# Reading the interface between a minibinder and a YpoC-like protein

The target, a YpoC-like domain-containing protein from Alkalihalophilus: MKYSLPSNFRCEPFYNRSQSIVICSDDKPFERRLLSSYFYYDITEEERPWENPASFLPQMFVLWREREAELRSFFQKRDGKNGRMLMIAMTAVFIDALFWLNKKKVGQLQDIEAAAARLKHKPVNIEERLRFILIKPESYHSFTQLRALMNELEKLTARSKAMGEL

The starting minibinder, 66 residues long: GMTLKEFLRQKVEDYRDVPKIAELLQIIIDNVDDPDELFTRSLKVVAKNRKLLKEFADFMDRLYYQ

Predicted starting complex, target first:
Amino acid sequence: MKYSLPSNFRCEPFYNRSQSIVICSDDKPFERRLLSSYFYYDITEEERPWENPASFLPQMFVLWREREAELRSFFQKRDGKNGRMLMIAMTAVFIDALFWLNKKKVGQLQDIEAAAARLKHKPVNIEERLRFILIKPESYHSFTQLRALMNELEKLTARSKAMGEL
Amino acid sequence: GMTLKEFLRQKVEDYRDVPKIAELLQIIIDNVDDPDELFTRSLKVVAKNRKLLKEFADFMDRLYYQ
């Protein structure tokens, strides 16, 4: 099945503002879909992960740990192009995980930093930290912030699980 | 000689009439030995201005790559 990219998702750095992108439903594993088609599940509403985040979030944290090592290597080699590409992908994964933890889909990307700040369960200073990452994903400091944000999100997820809220 | 902190304290006084710059200089003084705190506090000062935020990001990258 093919999906057009909705206009409310045509935001840099994830998608080009001037292009319509067709998203194809295929047999890719969950993790590969997240990395190749940003916000796939929010756009298509397949599986509706925000309705059962406990079934999906652990896989996203495993994915992060695997890709964190790769990001570290890119920054050590000063490979800014590949670093930027993977940072954009993993920032999309972080945004999905953050919203799904709050049992919400990502509805649009305009002002996503402000929308994140309105969530009940969120890292401290999320709006400023996410804004920094989105303005320059290839920055080493964006990588350190994303790493910190992922760790904080995992702790929030564990707390929500322990309190029976997932 | 004059320490980096002593030099920066002199610059804070030199910029007392430009509060944003003086605030950033003071953040550097207070956090020179804690790069994460330096980043966090500086980010709060510049985050609402996209031009300053981009310039800050470029500056921090220059420090990292020197």

The site is mostly helical. The target's Phe132 and Ile135 form a hydrophobic patch bordered by charged Glu128, Arg129, Arg131 and Lys136, with Ser139, Tyr140 and His141 further along. The binder covers it with helices 3 and 4.

All structures here are modelled, so every effect on binding is a prediction, not a measurement. Each design is compared with the parent sequence, the best so far. Replacements are always in the binder, and the residues they touch are the target's.

## Around the target's Phe132 and Arg131

F39W+L53D+D58N alters three contacts. The binder's Phe39 rests against Phe132, His141 and Gln145, Leu53 covers Arg131, Phe132 and Ile135, and Asp58 forms a salt bridge with Lys136. Predicted affinity falls sharply, and no reliable binding pose emerges. Burying aspartate against hydrophobic residues is a plausible cause, though the bulkier ring and neutralized Asp58 may contribute.

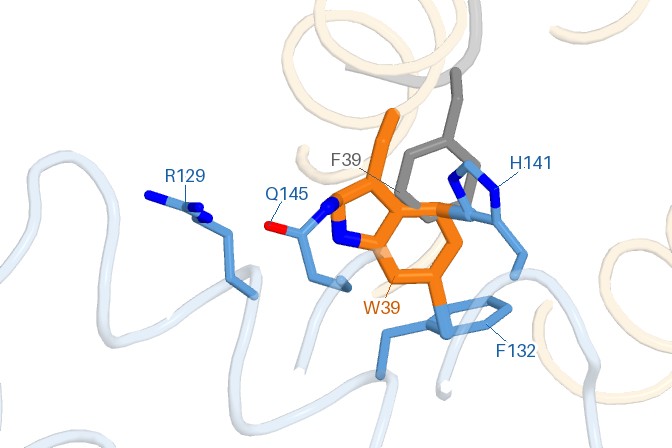
F39W beside the target's Phe132, His141 and Gln145, with the old side chain gray, the new one orange and target residues blue. Dashes in these pictures mark polar contacts in a single prediction; the description keeps to bonds found in a majority of the models.

In D36E+A47S, the binder's Asp36 has no lasting target contact, while Ala47 touches Glu128 and makes a backbone hydrogen bond to Arg131. Predicted affinity is essentially unchanged, so the parent sequence stays. Ser47 keeps both contacts, suggesting that another small residue fits here.

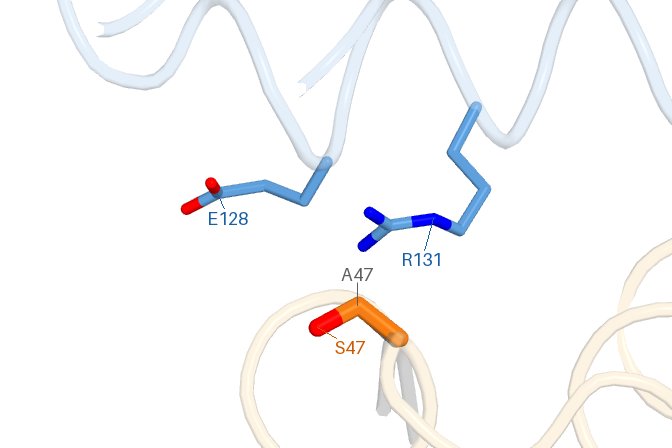
A47S with the target's Glu128 and Arg131.

A47P+Y64F replaces the same alanine along with Tyr64, which lies against the target's Tyr140. This design is predicted to bind worse. Pro47 loses its hold on the target, Phe64 shifts to His141, and the binder's Lys48 comes near the similarly charged Arg131. Proline may distort helix 3, although its effect is not isolated.

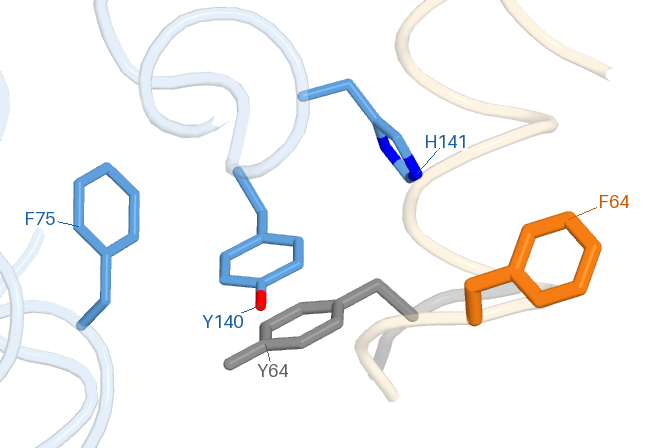
Y64F among the target's Phe75, Tyr140 and His141.

## The stretch from Lys136 to His141

L25I+D61E pairs a position outside the interface with the binder's Asp61, which forms a salt bridge with Lys136 and a hydrogen bond with Ser139. The modelled interaction gets weaker. Glu61 only grazes these residues and their neighbours. The charge is the same, so the extra length may be a poor fit.

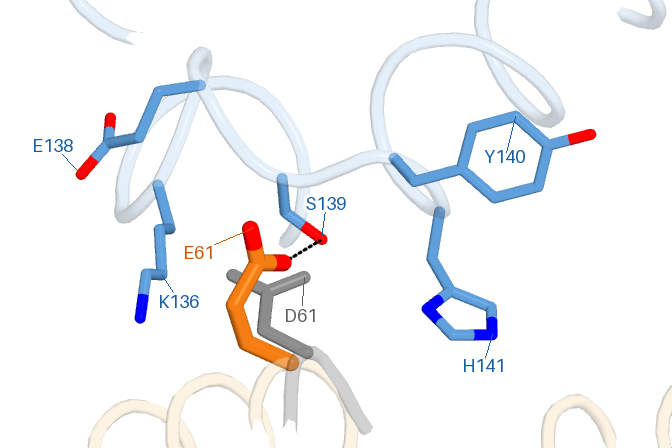
D61E near the target's Lys136, Ser139 and Tyr140.

F56W+D58V+D61E repeats that lengthening and also replaces Phe56, which touches the target's Phe132, and Asp58, a partner of Lys136. The combination is predicted to weaken binding greatly. The binder cannot be placed with confidence, so crowding by tryptophan and loss of a salt bridge are only possible explanations.

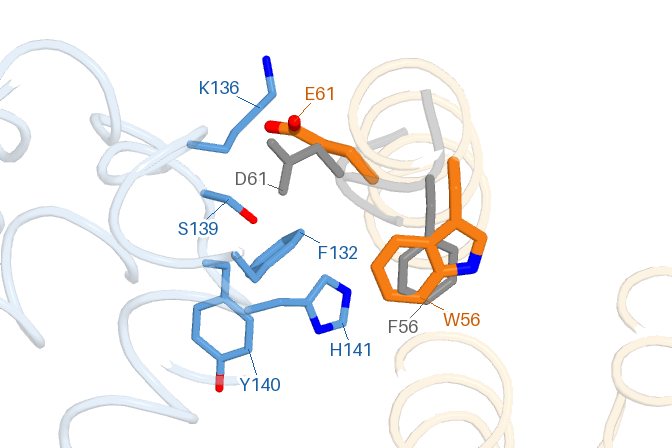
D61E and F56W with the target's Phe132, Lys136 and Ser139.

R50L+M60H+Y64D spans helix 4, where Arg50 meets the target's Ile135, Met60 meets His141 and Tyr64 meets Tyr140. Predicted affinity is far lower, and the pose is uncertain. More polar residues at positions 60 and 64 may pack poorly against the target's rings.

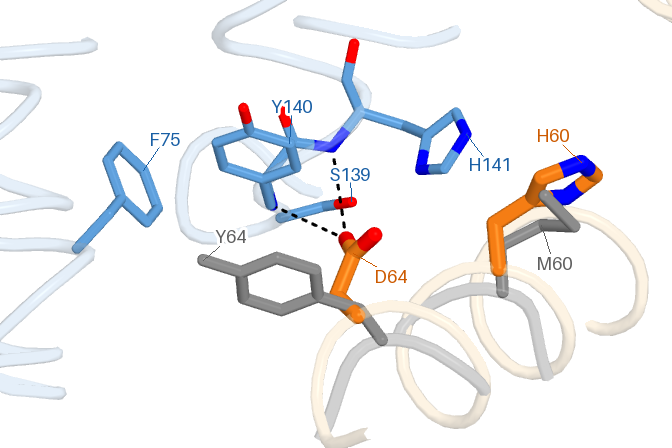
Y64D and M60H beside the target's Tyr140 and His141.

## Helix 4 across Ile135 and Tyr140

F39R+L53I+Y65N changes Phe39 and Leu53, both on the hydrophobic patch, and Tyr65, which leans on the target's Arg78. The design is predicted to bind much worse and has no dependable pose. Arginine brings charge to a nonpolar contact, isoleucine reshapes another and asparagine removes a ring, any of which could matter.

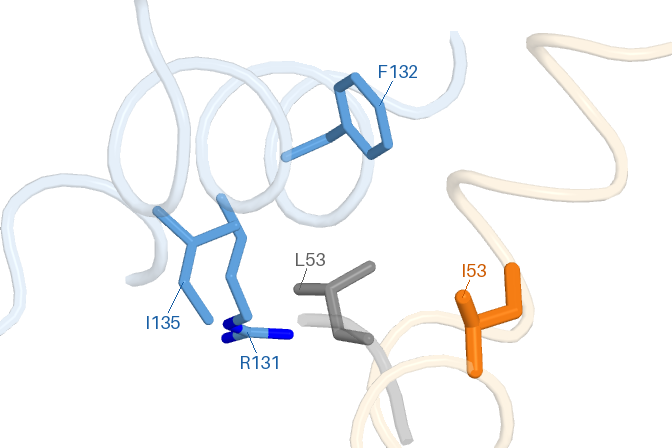
L53I laid onto the parent's pose, with the target's Arg131, Phe132 and Ile135.

In R50K+K54E+Y64D, the binder's Arg50 and Lys54 start out against Ile135, with Lys54 close to the positive Lys136, and Tyr64 sits on Tyr140. Predicted affinity falls steeply. Glu54 still touches Ile135 but gains no salt bridge, Lys50 hardly reaches Ile135, and Asp64 hydrogen-bonds to His141. Lost packing or the cost of desolvating aspartate may outweigh the relief from repulsion.

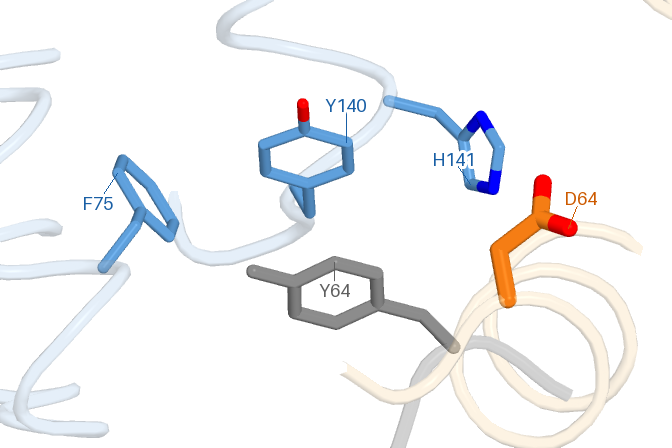
Y64D with the target's Phe75, Tyr140 and His141.

K44T+L53E+Y64F replaces Lys44, which just brushes the target's Asn125, along with Leu53 on the patch and Tyr64 on Tyr140. The modelled interaction gets much weaker, leaving no trustworthy contacts to inspect. As with L53D, an acid facing Phe132 and Ile135 is the natural suspect.

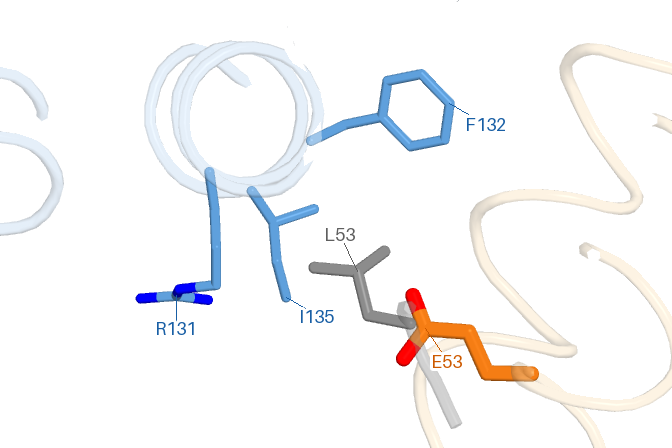
L53E laid onto the parent's pose, facing the target's Arg131, Phe132 and Ile135.

L53I+D61Y changes that leucine again, together with the aspartate that engages the target's Lys136 and Ser139. Predicted affinity is much lower, with no convincing pose. Isoleucine branches near the backbone and suits helices less well than leucine, while tyrosine may be too large for position 61.

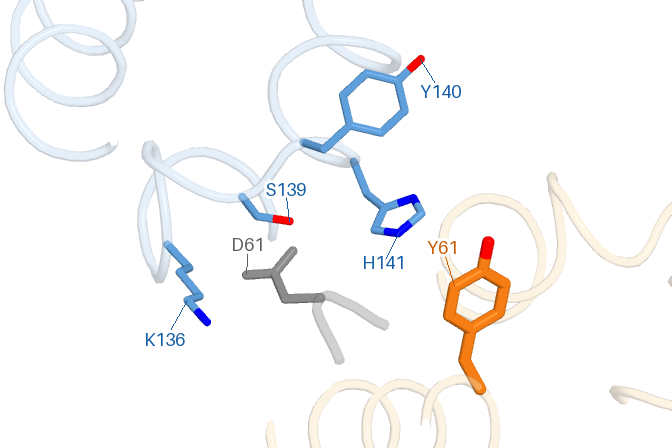
D61Y laid onto the parent's pose, near the target's Lys136, Ser139 and Tyr140.

T40S+D61E+Y64A involves Thr40, which has no regular target partner, Asp61 at Lys136 and Ser139, and Tyr64 at Tyr140. It is predicted to bind far worse, and its placement is unresolved. Every design with Glu61 so far has fared poorly, which casts suspicion on it, though it never appears alone.

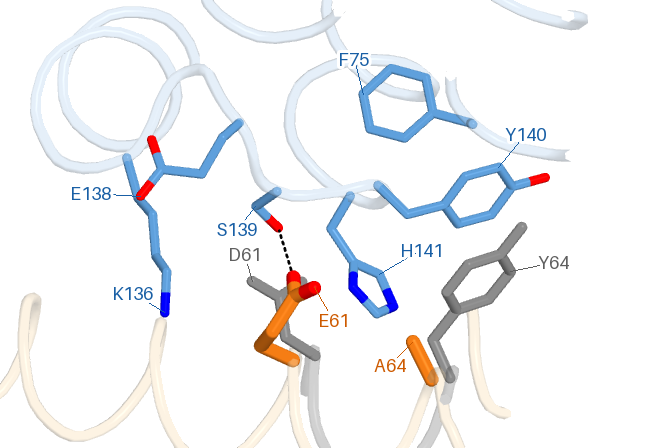
D61E and Y64A with the target's Lys136, Ser139, Tyr140 and His141.

## Contacts with Lys136 and Arg78

A57V+D58K+Y65F alters the binder's Ala57, nestled against Phe132 and Lys136, plus the Asp58 salt bridge and Tyr65's contact with Arg78. A large fall in predicted affinity follows, without a reliable pose. Lys58 would face another positive charge, and valine may crowd the alanine's space.

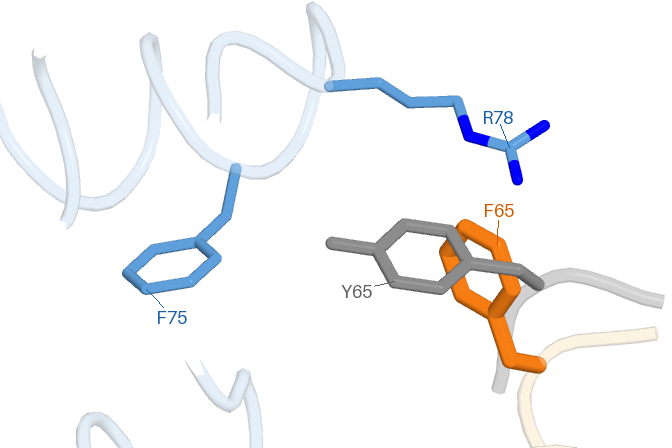
Y65F laid onto the parent's pose, beside the target's Phe75 and Arg78.

K54F+A57W+Y65Q revisits Ala57 and Tyr65 and adds Lys54, which lies on the target's Ile135. These replacements are predicted to weaken binding severely. No clear pose is available to explain why, but both larger residues tried at position 57 are consistent with there being little room.

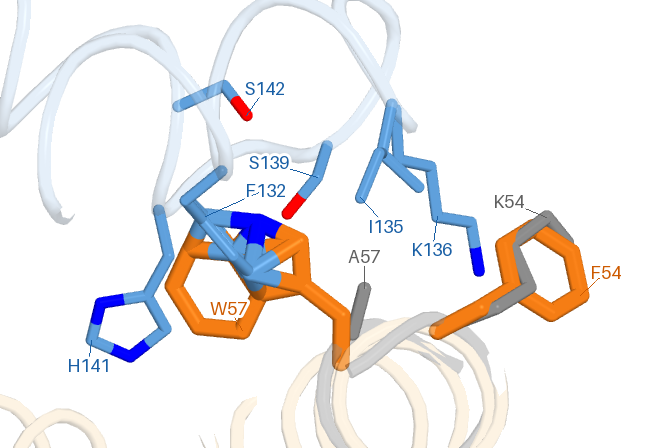
A57W and K54F with the target's Phe132, Ile135 and Lys136.

## The edges of the interface and beyond

A47S+Y64F combines replacements seen earlier, at the alanine beside the target's Glu128 and Arg131 and the tyrosine on Tyr140. Predicted affinity rises, and this becomes the parent sequence. Ser47 touches Glu128 without the backbone bond to Arg131, and Phe64 rests on His141. The binder's Asp61 trades its salt bridge for hydrogen bonds to the backbone of Tyr140 and His141, which may seat helix 4 better. Since A47P+Y64F differs only at position 47, the predictions clearly prefer serine to proline there.

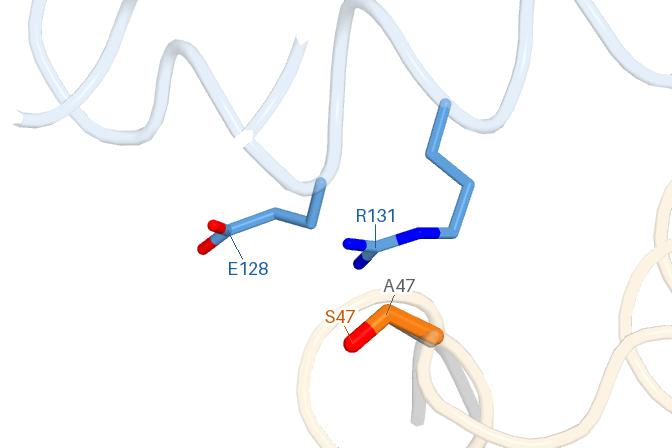
A47S next to the target's Glu128 and Arg131.

I28V+D36E+F64A changes two residues without lasting target contacts and removes the ring that now lies on His141. The modelled interaction gets stronger, and all three replacements are carried forward with Ser47. Ala64 touches Tyr140 and the binder's Lys44 reaches Glu128, while Asp61 loses its hydrogen bonds to Ser139 and Tyr140. A ring at position 64 appears dispensable, but the gain cannot be assigned to any one replacement.

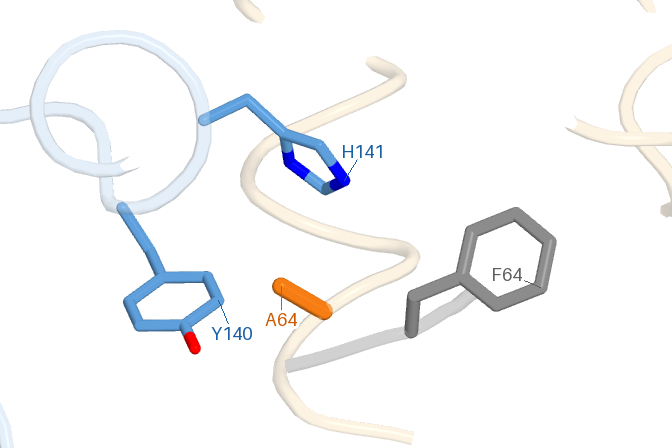
F64A with the target's Tyr140 and His141.

K20E+A22S+R62E affects Lys20 and Ala22 in helix 2 and Arg62 in helix 4, none of which keeps contact with the target. The design is predicted to bind much worse and is not kept. The new residues also stay off the target, and the small contact shifts elsewhere do not explain the result. Two charge reversals might disturb the binder's fold or overall electrostatics.

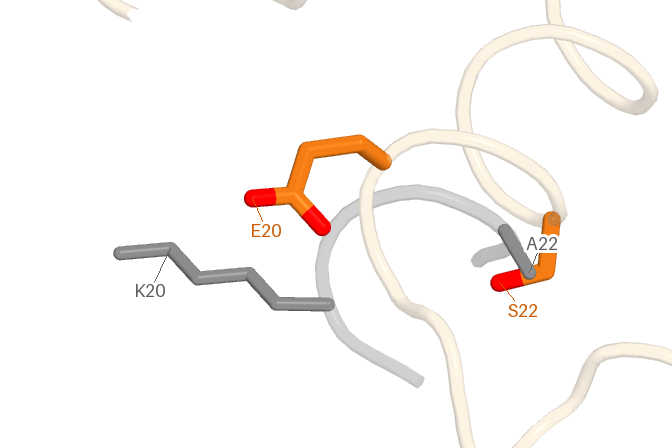
K20E and A22S, with the parent binder laid onto the new pose and no target residue close enough to draw.

## What this target wants

The best design overall carries I28V+D36E+A47S+Y64A, with a confidently modelled interface and far higher predicted affinity than the start: GMTLKEFLRQKVEDYRDVPKIAELLQIVIDNVDDPEELFTRSLKVVSKNRKLLKEFADFMDRLAYQ

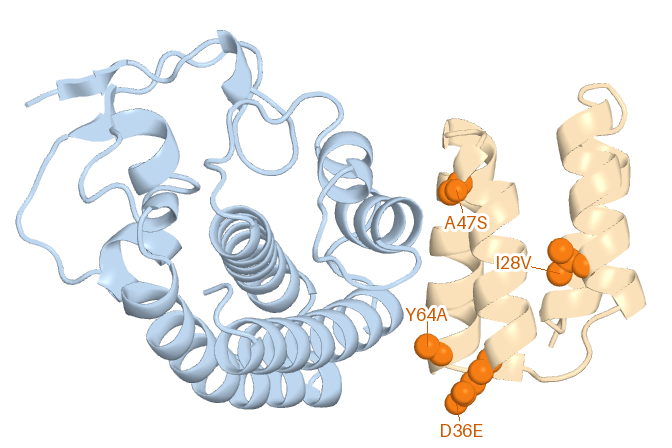
The final complex, with the target pale blue, the binder pale orange and side chains that differ from the start as orange spheres.

The predictions favor hydrophobic cover for the target's Phe132 and Ile135, supplied by the binder's Phe39, Leu43, Leu53 and Phe56, a small Ala57, and the long side chains of Arg50 and Lys54. Beside that patch, they favor Asp58 paired with Lys136 and a short Asp61 near Ser139. Met60 on His141 and Tyr65 on Arg78 remain in the best design, where Lys44 also hydrogen-bonds to Asn125. Small residues suit the edges, with serine at 47 and alanine at 64.

Because replacements always come in groups, most cautions are inferences. The predictions argue against charge at 39 or 53, isoleucine at 53, proline at 47, extra bulk at 57 or 61, loss of the acid at 58 and aspartate at 64. Charge reversals deserve care even away from the interface.